# Designing a nanobody against a RusA family endodeoxyribonuclease

The target, a RusA family crossover junction endodeoxyribonuclease from Paenibacillaceae: MTEIYRFTIPSRPRPKGRPRFGRNGRAYTPADTLKYEKLIRETAEASGVTPLESNDIHFAVNVYFRNKTHGDVDNYVKIAQDALNKVAYNDDKQIKHIEGHLYYDADERMEIVISA

The starting nanobody, numbered sequentially rather than by an antibody scheme: EVQLLESGGGEVQPGGSLRLSCAASGFRQNRSMLSWYRQAPGKQREWVSVILNALGHDYAESVKGRFTISRDNAKNTLYLQMSSLRAEDTAVYYCAKWQSHGPKQAPLTKPYWGQGTLVTVKP

Backbone model:
């Protein structure tokens, strides 16, 4: 298993927000979630990430918080995974291993590591 | 050599405004994510804002709507426009650049920090 991409979003991580319903009854993603997904996507693109062809992708997310007021680690994995669809891989089925790690550090950030 | 130098700090009354600058050298700023962090006396450092480009930025909830991050790539300078300042904004403000990020840098690469600039909001 070889690490292919590693990049950091140097900001307090945001988790995947629950879908909400608009006035037209359609489900939508909250604005803060969409904004952070875009930031992850653009950071990956600026780091040279392109879709991998491997069908055995390992996807890891490390999140760092100054205190215990954070959300659940799986929701940080979810926002990162959704943000990188069509950026790091074309089909979620290519991902065979998922890791989420939560650490405590004053320097809050999200780090994404993609291996194949 | 990567160097980051903050300036623009000072004393200000509550409700006042300041513009912080971070002069950068030794890298191309337009390809790097840059952040502001701050550290109040006796507290841990806390994240304030991040920018990649004009559409790619975010803010801590405590400063949202009051602070604006921006960059001038021609001058290789990062800015933080602070308005509606409050006593709790008193801190040393640091700009930071996190390294991106070949496979050999595990577990974490330490960022480059500036030396900081002090902002004091008077009671």
């Amino acid at each position: 298993m070889t690490e292919i991409y590693r990049f950091t979003i140097p900001s307090r991580p945001r988790p995947k927000g629950r879908p909400r319903f608009g006035r037209n009854g359609r489900a939508y993603t909250p604005a803060d979630t969409l904004k952070y997904e875009k930031l992850i996507r653009e950071t990956a693109e600026a780091s040279g990430v392109t879709p991998l062809e491997s069908n055995d992708i390992h996807f890891a997310v490390n999140v760092y918080f100054r205190n215990k007021t954070h959300g659940d680690v799986d929701n940080y994995v979810k926002i990162a995974q959704d943000a990188l669809n069509k950026v790091a891989y074309n089909d979620d089925k290519q991902i065979k291993h998922i890791e989420g790690h939560l650490y405590y550090d004053a320097d809050e950030r999200m780090e994404i590591v993609i291996s194949a | 050599e990567v160097q980051l130098l903050e300036s623009g700090g000072g004393e200000v009354q509550p409700g006042g405004s300041l513009r912080l600058s971070c002069a950068a050298s030794g890298f191309r700023q337009n390809r790097s994510m840059l952040s502001w962090y701050r550290q109040a006396p006796g507290k841990q450092r806390e994240w304030v804002s991040v920018i990649l480009n004009a559409l790619g930025h975010d803010y801590a909830e405590s400063v949202k709507g009051r602070f604006t991050i921006s960059r001038d790539n021609a001058k290789n300078t990062l800015y933080l426009q602070m308005s509606s300042l409050r006593a709790e904004d008193t801190a040393v403000y640091y700009c930071a650049k996190w390294q991106s990020h070949g496979p050999k840098q595990a577990p974490l690469t330490k960022p480059y920090w500036g030396q900081g600039t002090l902002v004091t909001v008077k009671p």

All structures and effects on binding described here were computed, not measured.

Step 1. Relative to the starting design, M to A at position 33 strengthened the predicted interaction with the target. This CDR1 methionine had lain against target I9, P10, L39 and T43, whereas the alanine reached only P10. Since less contact gave a better result, the long side chain may have been crowding the space between the target's P10 loop and the neighboring helix. The A33 variant became the parent.

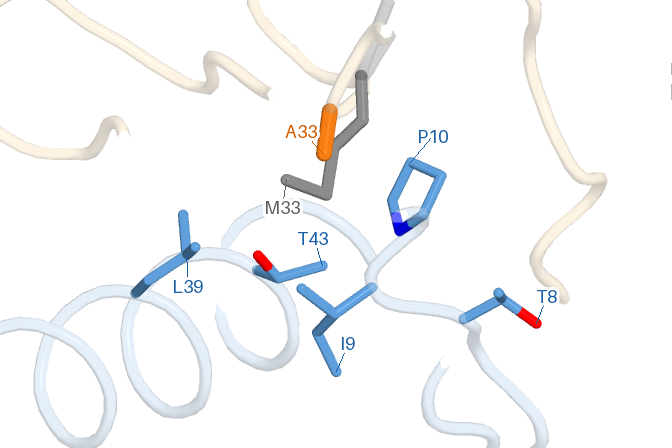
M to A at binder position 33, with the old side chain in gray, the new one in orange, and target T8, I9, P10, L39 and T43 in blue. Only one of the repeated predictions is pictured each time, with dashes for its possible hydrogen bonds; the text goes by what most predictions agree on, which may be fewer bonds.

Step 2. Given H to S at position 101, the variant was expected to bind better than the parent. The main chain of this CDR3 residue hydrogen-bonded to the main chain of target R6, in a strand, both before and after the mutation. What disappeared was the histidine's packing against R6. The backbone pairing was probably the useful part, and a small side chain may have let it settle more comfortably. S101 was carried forward.

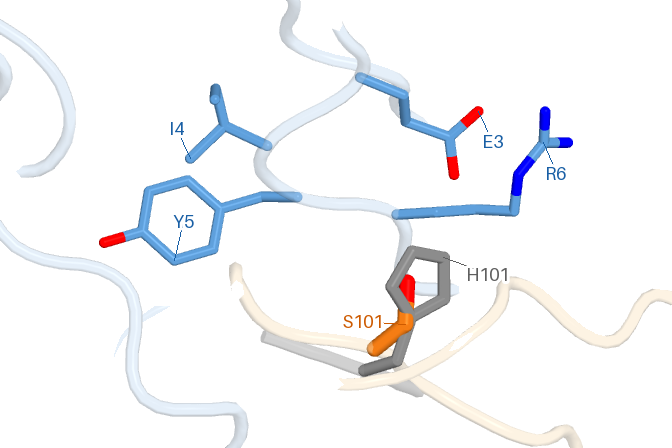
H to S at binder position 101, with target E3, I4, Y5 and R6.

Step 3. Once W to I at position 98 was in the sequence, predicted affinity was far lower. The CDR3 tryptophan had spanned target T8, P10, D107 and R109, bridging two stretches that are distant in sequence. With isoleucine, the nanobody could not be placed reliably on the target, so there were no new contacts to inspect. A short, branched side chain presumably could not cover the same surface as the broad indole ring. W98 stayed.

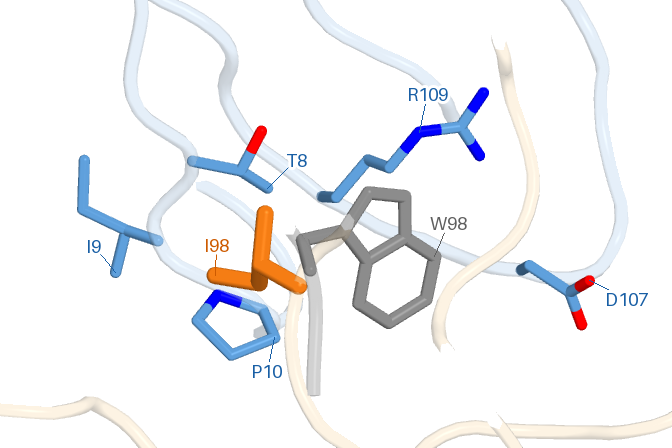
W to I at binder position 98, overlaid on the parent's pose, with target T8, I9, P10, D107 and R109.

Step 4. With V to T at position 50, the binder's modeled hold on the target loosened greatly. The valine, in CDR2, had rested on target P10 and S11, and the threonine variant had no well-defined binding mode. The two side chains have nearly the same shape, which points to polarity as the cause: a hydroxyl in place of a methyl group is costly to bury against a proline ring without a hydrogen-bond partner. The parent kept V50.

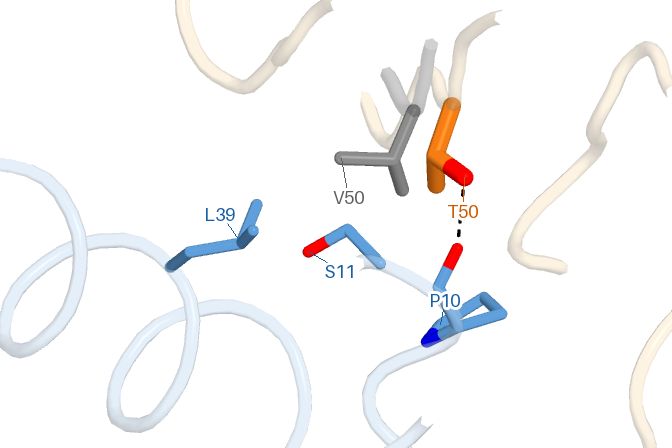
V to T at binder position 50, with target P10, S11 and L39.

Step 5. When G to Y at position 102 was modeled, the complex was severely destabilized. This CDR3 glycine had only grazed target I4 and Y5, and with tyrosine no dependable arrangement of the two proteins emerged. The position directly follows the backbone pairing made by binder S101. There may have been no room for a ring, or the loop may have needed a conformation that glycine adopts most easily. The mutation was dropped.

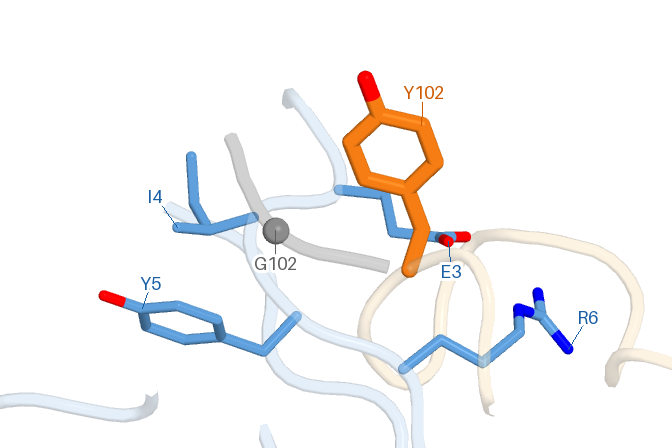
G to Y at binder position 102, overlaid on the parent's pose, with target E3, I4, Y5 and R6.

Step 6. The binder bearing G to T at position 56 outperformed the parent in predicted binding. Where the CDR2 glycine had merely brushed target L39, threonine hydrogen-bonded to K38 and E42 and packed against L39 and E42. Its hydroxyl and methyl groups seemed well matched to a helix face that mixes charged side chains with a leucine. Elsewhere, binder W98 lost its contact with target D107. The T56 variant became the parent.

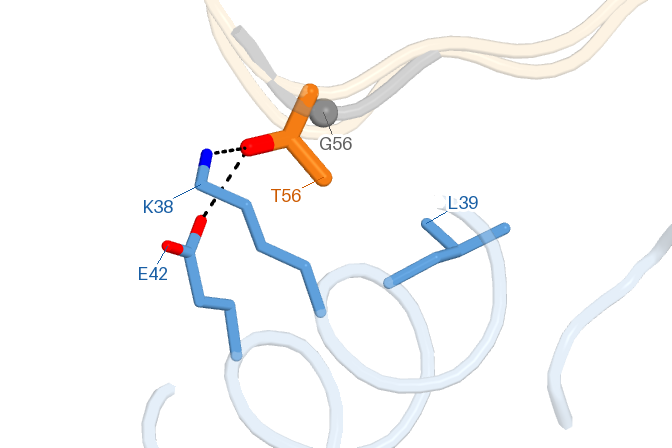
G to T at binder position 56, with target K38, L39 and E42.

Step 7. Relative to the parent, T to S at position 56 made the computed interaction neither appreciably stronger nor weaker. Serine kept the hydrogen bond to target E42 but gave up the bond to K38 and the packing on the helix. Target D32 meanwhile gained a salt bridge with binder K64 and an unfavorable neighbor in binder E61. The bond to E42 may be what mattered most at this position, although the shifts around D32 complicate that reading. T56 was retained.

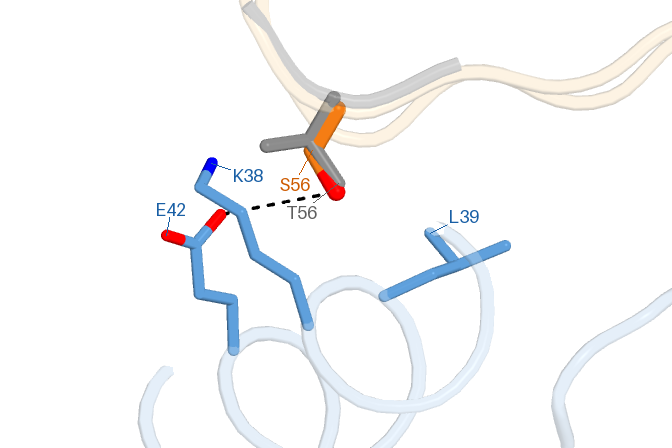
T to S at binder position 56, with target K38, L39 and E42.

Step 8. Given P to V at position 107, the variant was expected to bind about as well as the parent. Neither residue made a persistent contact with the target from this part of CDR3, and the loop apparently did not depend on the rigidity of the proline. The parent was unchanged.

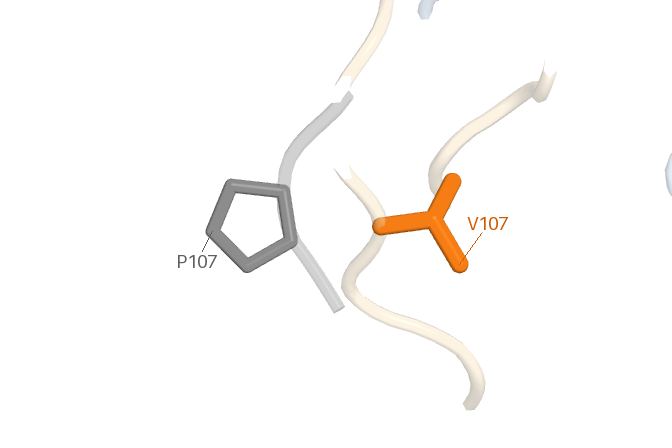
P to V at binder position 107, with no target residue near enough to be drawn.

Step 9. Once A to S at position 54, S to F at position 100 and P to V at position 107 were in the sequence, predicted affinity was essentially unchanged. Binder positions 54, in CDR2, and 107 had no lasting contact before or after. At position 100 in CDR3, serine had touched only target F7, while phenylalanine lay against Y5, F7, S47 and V49. Binder L52 also picked up target T43. The added contact brought no net gain, for reasons the structure did not reveal, and this set was not adopted.

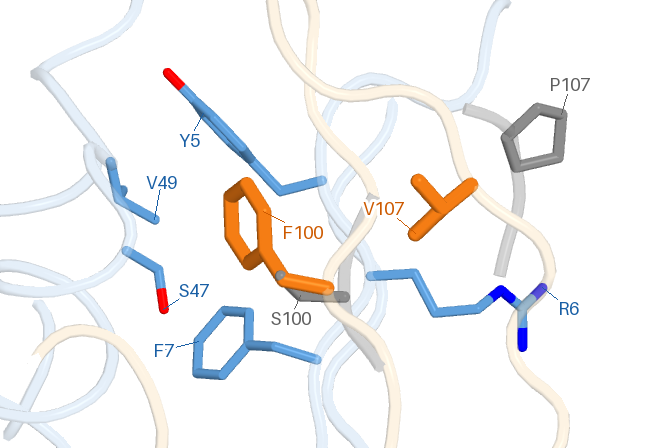
S to F at binder position 100 and P to V at 107, with target Y5, R6, F7, S47 and V49.

Step 10. With S to F at position 100, P to V at position 107 and T to Q at position 109, the binder's predicted hold on the target tightened. F100 again reached beyond target F7 to Y5, S47 and V49, a largely nonpolar patch suited to an aromatic ring, and V107 stayed out of contact. The glutamine at 109, also in CDR3, leaned on target R6, whereas the shorter threonine had had no steady partner. Binder Y37 gained contact with target P10 and binder L52 with target T43, while binder T56 stopped packing on target E42 but kept its hydrogen bonds. This variant differed from the previous one both in having Q109 and in keeping A54, so no single mutation could take the credit. All three entered the parent.

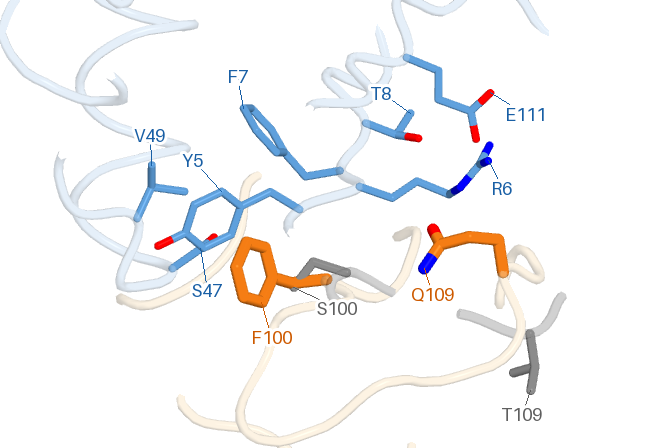
S to F at binder position 100 and T to Q at 109, with target Y5, R6, F7, T8, S47, V49 and E111.

Step 11. When P to R at position 103, A to R at position 106 and L to T at position 108 were modeled together, the complex was strongly destabilized. R103 kept the proline's packing on target I4 and Y5 and added a main-chain hydrogen bond to I4, while the other two CDR3 positions remained off the interface. Binder Y37 lost target P10, and binder E61 came near the like-charged target D32, but binder T56 and W98 regained packing on target E42 and D107, respectively. These contacts did not explain so large a loss. A more flexible loop or the added positive charge might have been responsible, and none of the mutations was kept.

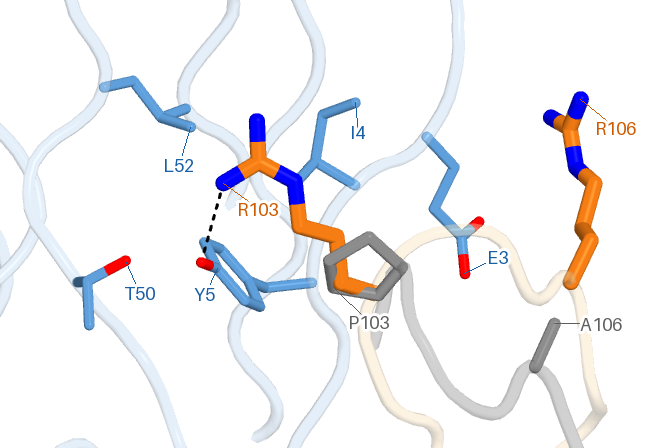
P to R at binder position 103 and A to R at 106, with target E3, I4, Y5, T50 and L52.

Step 12. The binder bearing G to V at position 102 underperformed the parent in predicted binding. Glycine had lightly touched target I4 and Y5, and valine skimmed only I4. Binder S101 now packed against target R6, and binder Y37 lost its contact with target P10. Together with the tyrosine in step 5, this suggested that the loop needed either the small size or the backbone freedom of glycine. G102 stayed.

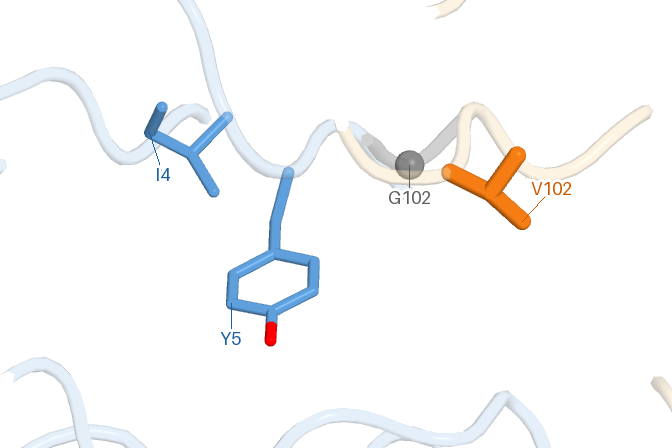
G to V at binder position 102, with target I4 and Y5.

Step 13. Relative to the current parent, W to I at position 98 made the predicted interaction much weaker. By now the tryptophan rested on target T8, P10 and R109, and replacing it once more left the nanobody without a convincing placement. The contacts acquired since step 3 at binder positions 56, 100 and 109 evidently could not make up for the missing indole. W98 was retained.

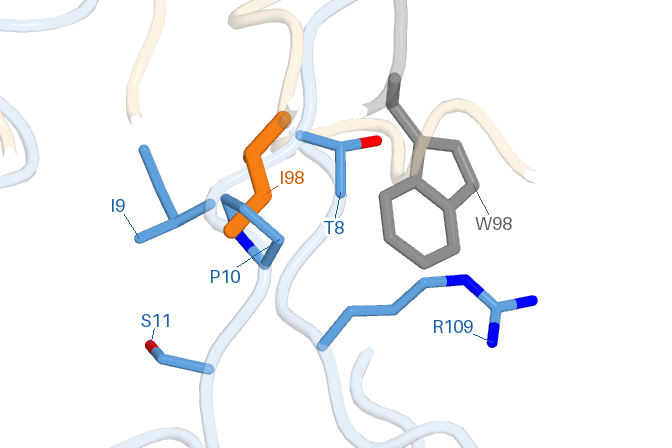
W to I at binder position 98, overlaid on the parent's pose, with target T8, I9, P10, S11 and R109.

Step 14. Given S to Y at position 32, the variant was expected to fall short of the parent in binding. Neither side chain at this CDR1 position engaged the target steadily. Elsewhere, binder Y37 lost target P10, binder E61 approached the like charge of target D32, and binder T56 regained packing on target E42. The effect was presumably indirect, perhaps from the bulky ring shifting nearby loops, but the contacts did not establish a cause. The parent kept S32.

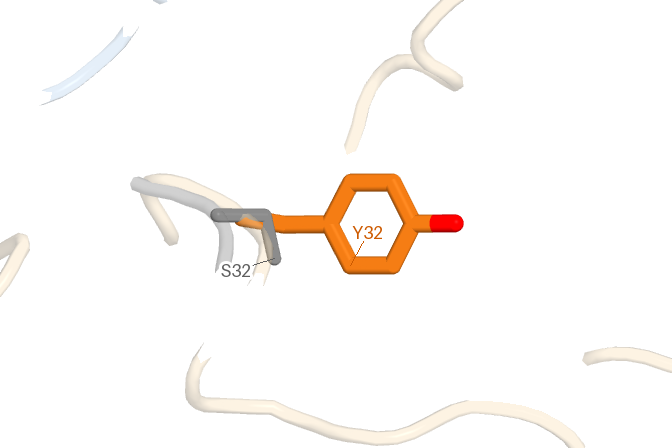
S to Y at binder position 32, with no target residue near enough to be drawn.

Step 15. Once S to I at position 101 was in the sequence, computed affinity was lower. The main-chain hydrogen bond with target R6 survived, and the isoleucine added packing against that residue, as the original histidine had. Both larger residues thus touched R6 more and fared worse than serine, supporting the idea that bulk here interferes with the fit along the strand. S101 remained.

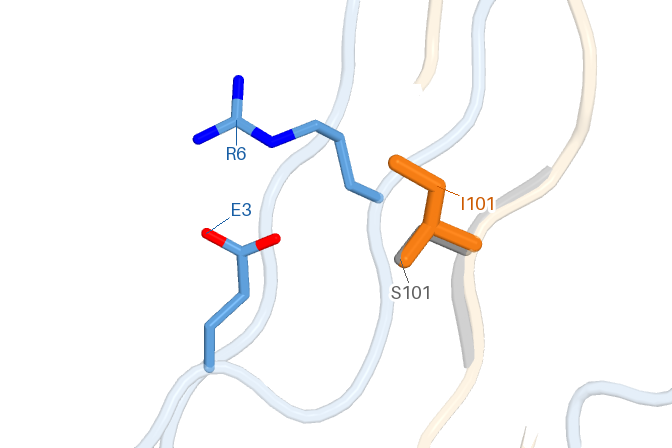
S to I at binder position 101, with target E3 and R6.

Step 16. With H to T at position 57, W to I at position 98 and A to R at position 106, the binder's modeled hold loosened sharply. In the parent, H57 of CDR2 had made only glancing contact with target K35, W98 had covered target T8, P10 and R109, and A106 had had no regular partner. The variant could not be positioned with any certainty. Losing W98 was probably enough, since it had twice done this alone, so little could be learned about the other two mutations. The set was discarded.

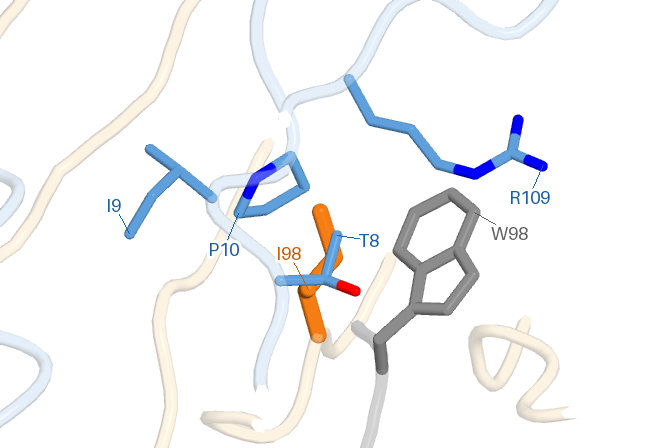
W to I at binder position 98, overlaid on the parent's pose, with target T8, I9, P10 and R109.

The best design was the parent established in step 10, which differed from the start by A33, T56, F100, S101, V107 and Q109. It was predicted to bind far better than the starting nanobody, and its interface was modeled with confidence.

Its sequence: EVQLLESGGGEVQPGGSLRLSCAASGFRQNRSALSWYRQAPGKQREWVSVILNALTHDYAESVKGRFTISRDNAKNTLYLQMSSLRAEDTAVYYCAKWQFSGPKQAVLQKPYWGQGTLVTVKP

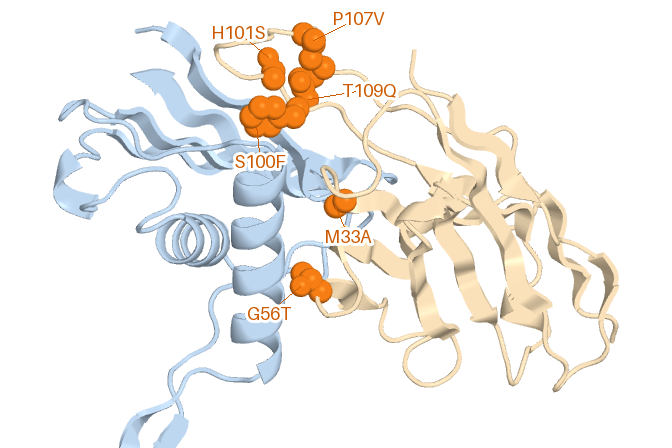
The whole final complex, with the target in pale blue, the binder in pale orange, and the side chains that differ from the start as orange spheres.

The predictions favor a binder that closely surrounds target P10, using A33, S35, Y37, W47, V50 and W98. Of these, position 98 appears to need a broad aromatic ring, 50 a nonpolar side chain and 33 a small one, while S35 and W47 hydrogen-bond to the proline's backbone. Binder R45, E46 and D58 add modeled salt bridges to target D107, R66 and R14, respectively, although no mutation tested their worth.

Against the target's helix, the predictions favor a small hydroxyl-bearing residue at binder position 56, either threonine or serine, that can bond to target E42. Along the target's N-terminal strand, they favor a small residue at binder 101, paired by its backbone with target R6, followed by glycine at 102. An aromatic ring at 100 and a glutamine at 109 belong to a favored combination, though neither was tested alone.

The changes to avoid, by the same predictions, are shrinking the side chain at binder position 98, adding polarity at 50, adding bulk at 32, 33, 101 or 102, and combining arginines at 103 and 106 with threonine at 108. More contact was not a dependable guide on this target: at positions 33 and 101, the side chain that touched less gave the stronger predicted binding.